A binder at this site has to cover nonpolar helix surface while satisfying the backbone of a neighboring strand and the polar side chains around it. The target is bacterial large ribosomal subunit protein bL17.

Target sequence: MRHHNNIRKFGRKRNQRKALLKGLMLALISHEKIETTEAKAKELRPEIEKLITKANMGTLASRRLIVSRLYNLTSEANKLIDVIAPKYKGRSGGYTRITKLPRRLGDASKMAIIEFV

Starting nanobody: EVQLVESGGRLVRTGGSLRLSCAASGLISDDSWMSWFRQAPGKEREVVADIIVEANVRWHADFVKGRFTISRDNAKNTVYLQMNSLKPEDTAVYYCARTDINNLGRYTHWGQGTQVTVSS

Structure prediction before any mutation:
């Protein structure tokens, strides 16, 4: 149980980034359009686009890699491979769009929408 | 161990605003996936909005986009749904729910619901 985050700062940075990317990928696959910070959307884009490219290779090996990269969540992996990625067969990149949002009152962070095109 | 309690539902007029609160007892991690659902009479329960605080992820269903905003108070175990420009079709029991990010699609904790009624 992780109650004292400050005690494990060095190992925490890598684990925090991994957990962050997991949440972003799963949320985007689930909703196909999400709001997050601009910085996080820019971190997410190359990772999700690499998975789409691998999904369209159509091999058993690529499917297994995608399941592993999506933390063995087979349902989400199947949606990416069987529903989302086929829309982009024949394209090499450009599967997502990031749209900047106006600042909201009381929110200092730059927000953006990332979505599949 | 985690209990969710909704509050703030009441009767409001068309065009009005309302803020719902979902207070959680027990430990909720910042990577918890929290949702608001609603169920109108004779209809199936439907998701309204989602939030994952650590990832700064928010999502709103198209039928409430631009009118409802999900948020969380970092200092409290409380998730909010700000509801503006209310319409009679928003009349429903509103529930908050939680799922572990490792159990997507399975909401493990539900509140008892709070009634929102929007009059003409």
């Amino acid at each position: 149980m992780r109650h004292h985050n400050n005690i494990r700062k060095f190992g925490r940075k890598r684990n925090q980034r991994k957990a962050l990317l997991k949440g972003l990928m799963l949320a985007l696959i689930s909703h196909e359009k999400i709001e997050t910070t601009e910085a996080k959307a820019k971190e997410l884009r190359p990772e999700i686009e690499k998975l789409i490219t691998k999904a369209n290779m159509g091999t058993l090996a690529s499917r297994r890699l995608i399941v592993s990269r999506l933390y063995n969540l087979t349902s989400e992996a199947n949606k990416l491979i069987d529903v989302i990625a086929p829309k982009y067969k024949g394209r090499s990149g450009g599967y997502t769009r990031i749209t900047k949002l106006p600042r909201r009152l009381g929110d200092a962070s730059k927000m953006a929408i990332i979505e599949f095109v | 161990e985690v209990q969710l309690v909704e509050s703030g539902g009441r009767l409001v007029r068309t065009g009005g605003s309302l803020r719902l609160s979902c207070a959680a007892s027990g430990l909720i991690s910042d990577d918890s996936w929290m949702s608001w659902f609603r169920q109108a009479p004779g209809k199936e329960r439907e998701v309204v909005a989602d939030i994952i605080v650590e990832a700064n992820v928010r999502w709103h269903a198209d039928f409430v986009k631009g009118r409802f905003t999900i948020s969380r108070d970092n200092a409290k175990n409380t998730v909010y749904l700000q509801m503006n420009s209310l319409k009679p079709e928003d009349t429903a029991v509103y529930y908050c729910a939680r799922t572990d990010i490792n159990n997507l699609g399975r909401y493990t904790h539900w509140g008892q619901g709070t009634q929102v009624t929007v009059s003409s």

All structures and binding effects here are computed and would need experiments to confirm them. Numbering runs sequentially along each chain, not by an antibody scheme. Each round alters the best design so far and is judged against it.

## Round 1: I52L and V57A

Q: In the binder's CDR2, Ile52 grazes target Gly23 and Ala27, while Val57 rests against target Leu24, Ala27 and Ile34. What happens to binding with I52L and V57A?

A: It likely goes up, and both substitutions are kept. Leu52 settles against target Gly23, while Ala57 makes only light contact and binder Asn56 loses its contacts with target Thr36 and Thr37. The loop may fit more comfortably, but neither substitution can be credited alone.

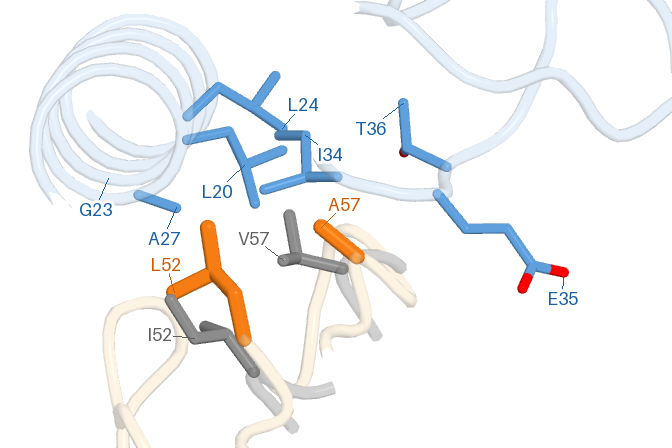
I52L and V57A near target Gly23, Leu24 and Ile34, with old side chains gray, new ones orange and target residues blue. Throughout, dashed lines are the polar contacts of just the one model drawn; only those that persist from model to model count as bonds in the text.

## Round 2: A57V

Q: Binder Ala57 skims target Leu24, Ile34, Glu35 and Thr36. Does A57V tend to improve or spoil binding?

A: It is predicted to spoil it, so alanine stays. Valine regains contact with target Leu24 and Ile34, while binder Ile101 leaves target Lys22. A branched side chain may crowd this junction of helix and strand.

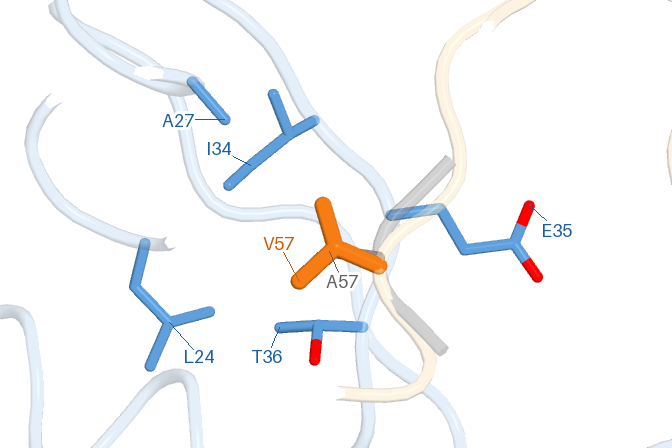
A57V beside target Leu24 and Ile34.

## Round 3: A55V

Q: Ala55 in CDR2 lies against target Leu24, and its backbone hydrogen-bonds to target Thr36. Would the A55V variant bind less well?

A: Yes, less well in the prediction, and it is dropped. Valine keeps both interactions and adds target Leu20 and Lys40, so the contacts alone do not explain the loss.

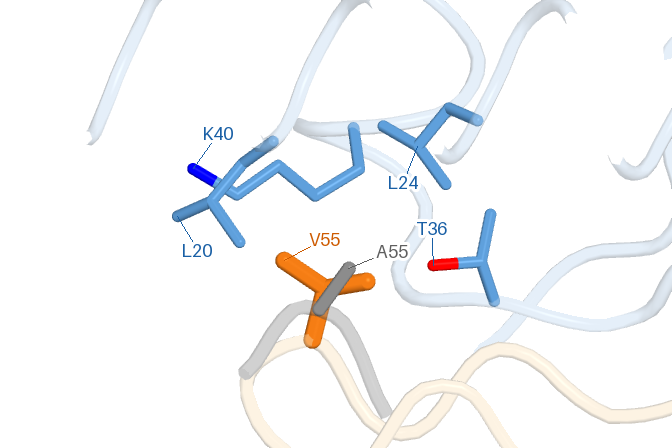
A55V among target Leu20, Leu24, Thr36 and Lys40.

## Round 4: L104I and R106K

Q: In CDR3, Leu104 brushes target Leu73, and Arg106 has no lasting target contact. What do L104I and R106K mean for target engagement?

A: Probably no change, and neither is kept. Ile104 meets target Leu26, while Lys106 remains unengaged. Such conservative exchanges may alter too little to matter.

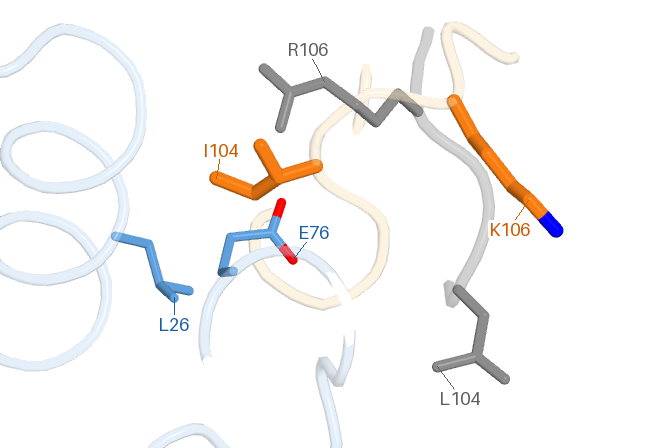
L104I and R106K with target Leu26 and Glu76, the old binder overlaid on the new pose.

## Round 5: N102P and L104F

Q: In CDR3, Asn102 hydrogen-bonds to target Lys22, and Leu104 grazes target Leu73. If N102P and L104F were the only differences, would binding remain the same?

A: No, it is predicted to increase, and both carry forward. Pro102 gives up the hydrogen bond and brushes target Leu73, Phe104 covers target Leu26, Ser30 and Glu76, and binder Ile101 gains target Tyr71. A broader ring, a stiffer loop or both could be responsible.

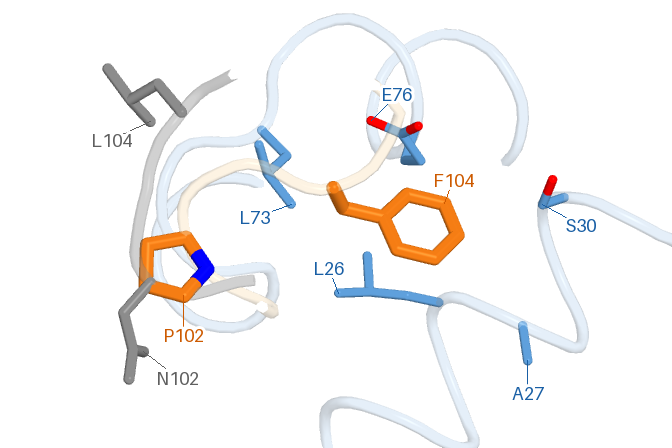
N102P and L104F near target Leu26, Ser30, Leu73 and Glu76, the old binder overlaid on the new pose.

## Round 6: W33F and A57V

Q: Trp33 in CDR1 rests on target Ala27, and binder Ala57 skims target Leu24, Glu35 and Thr36. What happens to binding with W33F and A57V?

A: It likely falls sharply, and the pair is discarded. Phe33 contacts target Gly23 and Ala27. Val57 presses against target Leu24 and Thr36, while binder Leu52 loses Leu24. Round 2 makes valine the suspect, though this pair cannot settle that.

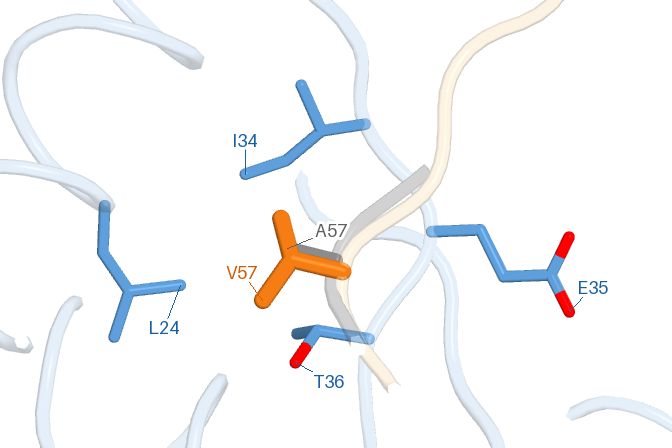
A57V beside target Leu24 and Thr36.

## Round 7: A57V and R58T

Q: Binder Ala57 lightly touches target Leu24, Glu35 and Thr36. Its neighbor Arg58 holds target Glu35 through a salt bridge and a hydrogen bond between backbones. Do A57V and R58T tend to improve or spoil binding?

A: They are predicted to spoil it badly, and neither is kept. Thr58 retains only the backbone bond, and Val57 meets target Leu24, Ile34 and Thr36. Binder Leu52 loses target Leu24, and binder Ala55 loses its bond to target Thr36. Crowding and the missing charge may both contribute.

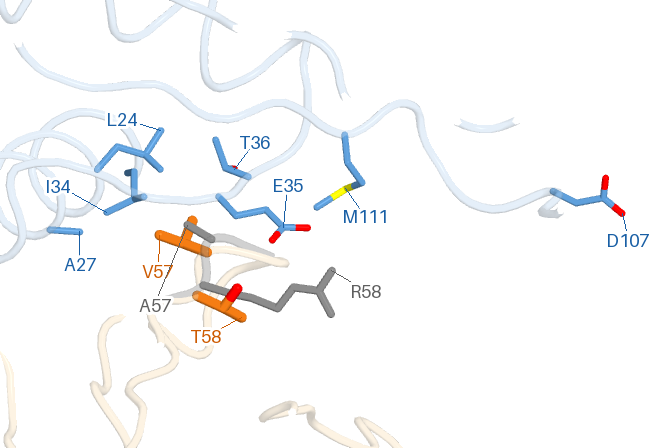
A57V and R58T near target Leu24, Ile34, Glu35 and Thr36.

## Round 8: D50S

Q: Asp50 in CDR2 hydrogen-bonds to target His31. Would the D50S variant bind less well?

A: Yes, weaker binding is expected, so aspartate stays. Serine only just reaches the histidine and is probably too short to replace the carboxylate's hydrogen bond.

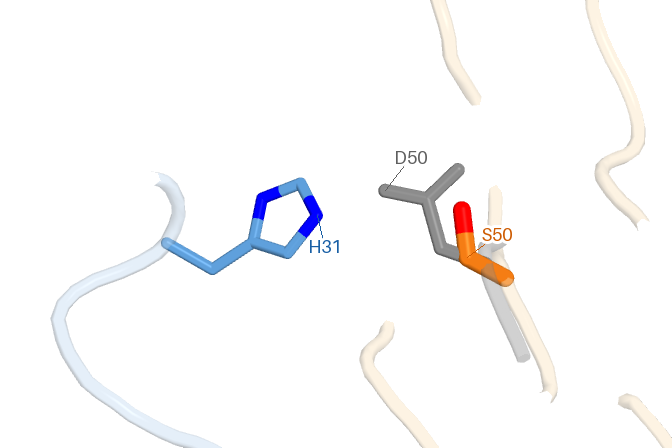
D50S beside target His31.

## Round 9: W33F

Q: Binder Trp33 sits against target Ala27. What is the consequence of W33F alone for engagement?

A: Probably stronger engagement, and it is adopted. Phe33 covers target Gly23 as well as Ala27, and binder Phe104 also reaches Ala27. The smaller ring may sit better over these small helix residues. This points to Val57 as the liability in round 6.

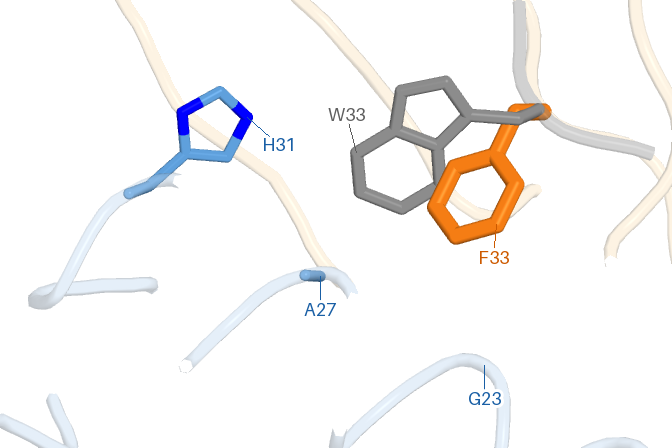
W33F near target Gly23, Ala27 and His31.

## Round 10: N56D

Q: Asn56 in CDR2 grazes target Glu35, Thr36 and Met111. If N56D were the only difference, would binding remain the same?

A: No, computed binding decreases, so asparagine stays. Aspartate makes the same light contacts, but its charge may be unwelcome near target Glu35. Contacts also shift elsewhere: binder Ile101 gains target Leu26, for example, while binder Leu52 and Pro102 lose target Leu20 and Tyr71, respectively.

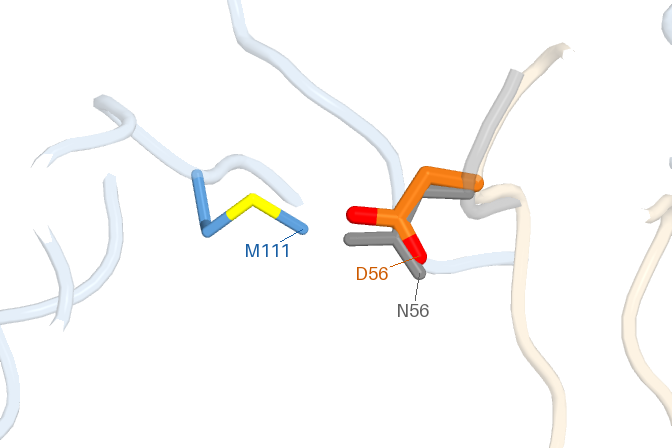
N56D beside target Met111.

## Round 11: L52F and P102I

Q: Binder Leu52 nestles against target Leu20, Gly23 and Leu24, and binder Pro102 against target Tyr71. What happens to binding with L52F and P102I?

A: It likely stays put, and neither is kept. Both new residues retain those partners, though binder Phe33 and Phe104 lose target Ala27. These nonpolar replacements may be tolerated, or their effects may cancel.

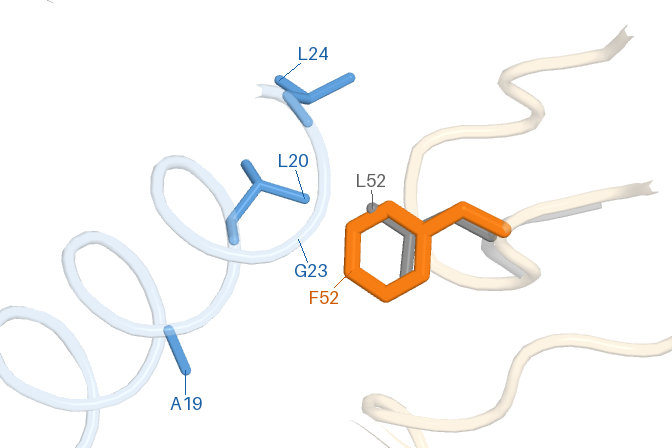
L52F against target Leu20, Gly23 and Leu24.

## Round 12: D30G and L52D

Q: Asp30 in CDR1 hydrogen-bonds to target Gln16, and binder Leu52 covers target Leu20, Gly23 and Leu24. Do D30G and L52D tend to improve or spoil binding?

A: They are expected to spoil it severely, and both are dropped. Gly30 has no stable contact, and Asp52 merely skims target Gly23 and Leu24. Placing a charge on this nonpolar patch is probably costly, though the lost hydrogen bond may also matter.

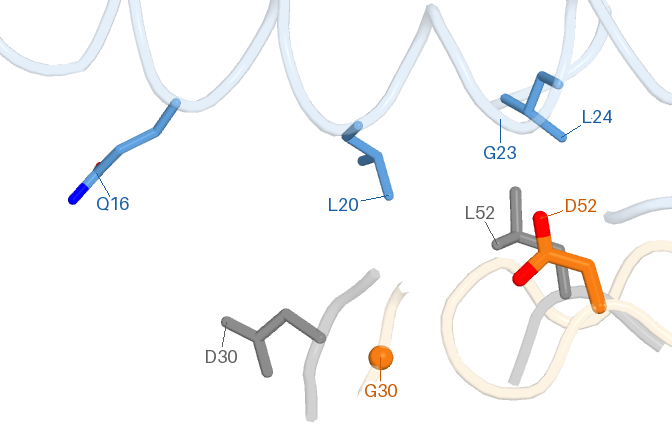
D30G and L52D near target Gln16, Leu20, Gly23 and Leu24.

## Round 13: G105K

Q: Gly105 in CDR3 makes no persistent contact with the target. Would the G105K variant bind less well?

A: No, it is predicted to bind better and carries forward. Lysine hydrogen-bonds to target Ser30, so the gain plausibly comes from reaching a polar partner that glycine cannot.

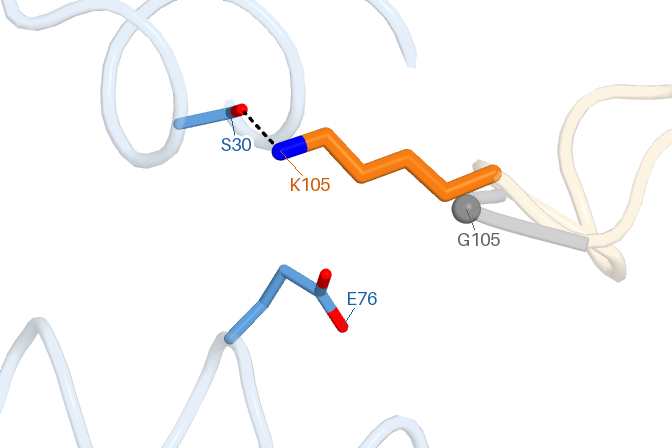
G105K near target Ser30 and Glu76.

## Round 14: W59Q

Q: Trp59 in CDR2 leans on target His31. What does W59Q do to engagement?

A: It probably becomes much weaker, so tryptophan stays. Glutamine still contacts the histidine, but a flexible amide is presumably a poor substitute for a broad aromatic surface.

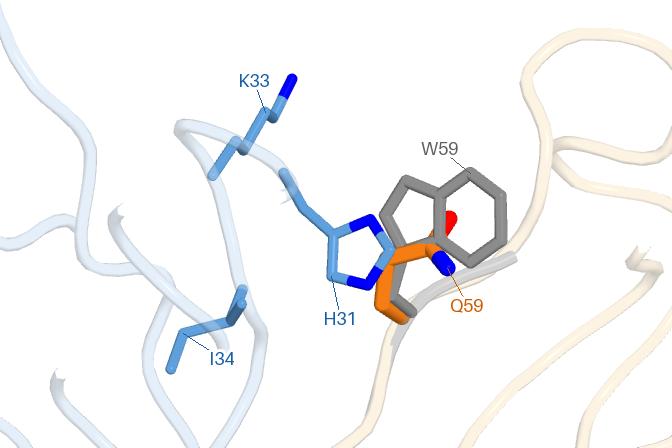
W59Q near target His31, Lys33 and Ile34.

## Round 15: P102V

Q: Binder Pro102 rests against target Tyr71. If P102V were the only difference, would binding remain the same?

A: No, modelled binding drops steeply, and proline stays. Valine makes no lasting target contact, and binder Phe104 trades target Ala27 for Leu73. Losing Tyr71 may matter more than losing rigidity, since isoleucine keeps that contact in the neutral pair of round 11.

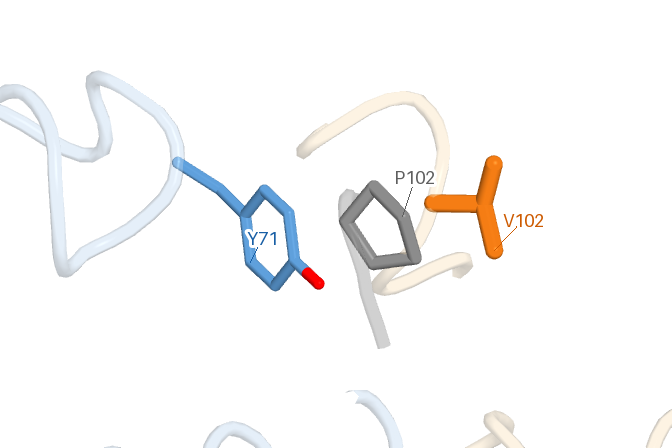
P102V with target Tyr71.

## Round 16: A55E and P102L

Q: Binder Ala55 touches target Leu20 and Leu24 and bonds through its backbone to target Thr36, while binder Pro102 meets target Tyr71. What happens to binding with A55E and P102L?

A: It likely goes far down, and neither is kept. Those contacts persist, and Glu55 adds a salt bridge to target Lys40. However, binder Phe33 and Phe104 lose target Ala27, and binder Leu52 loses target Leu20. Either larger side chain may disturb the surrounding fit.

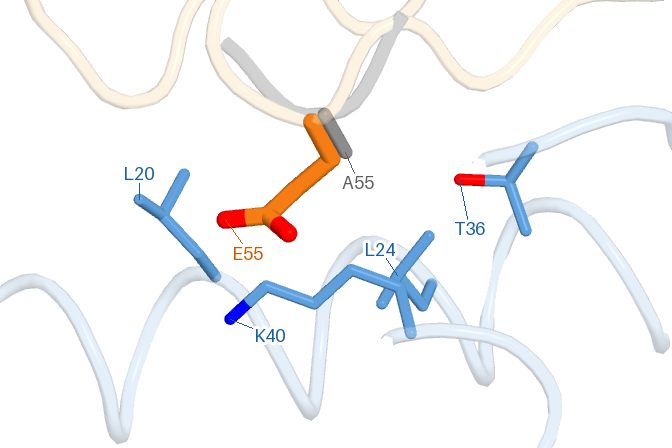
A55E among target Leu20, Leu24, Thr36 and Lys40.

## What the target asks of a binder

The best design overall comes from round 13. It carries W33F, I52L, V57A, N102P, L104F and G105K, and is predicted to bind far better than the start, with a confidently modelled interface.

Final sequence: EVQLVESGGRLVRTGGSLRLSCAASGLISDDSFMSWFRQAPGKEREVVADILVEANARWHADFVKGRFTISRDNAKNTVYLQMNSLKPEDTAVYYCARTDIPNFKRYTHWGQGTQVTVSS

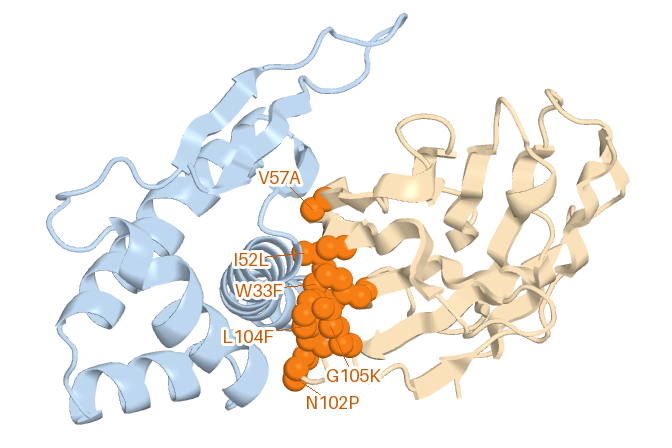
The whole final complex, with the target pale blue, the binder pale orange and side chains that differ from the start as orange spheres.

The predictions favor nonpolar cover for the target's helical face: binder Phe33 over target Gly23 and Ala27, binder Leu52 against target Leu20 and Leu24, and binder Phe104 on target Leu26. Binder Ile101 and Pro102 extend that cover to target Tyr71.

Around this patch, they favor binder Asp50 and the large ring of Trp59 at target His31, and binder Lys105 reaching target Ser30. Along the strand, binder Ala55 and Arg58 make backbone hydrogen bonds to target Thr36 and Glu35, with the arginine adding a salt bridge.

They also favor keeping binder positions 55 and 57 small, and avoiding negative charge at 56 and probably 52, serine at 50, glutamine at 59 and valine at 102. Extra contacts from a larger side chain do not by themselves promise better predicted binding.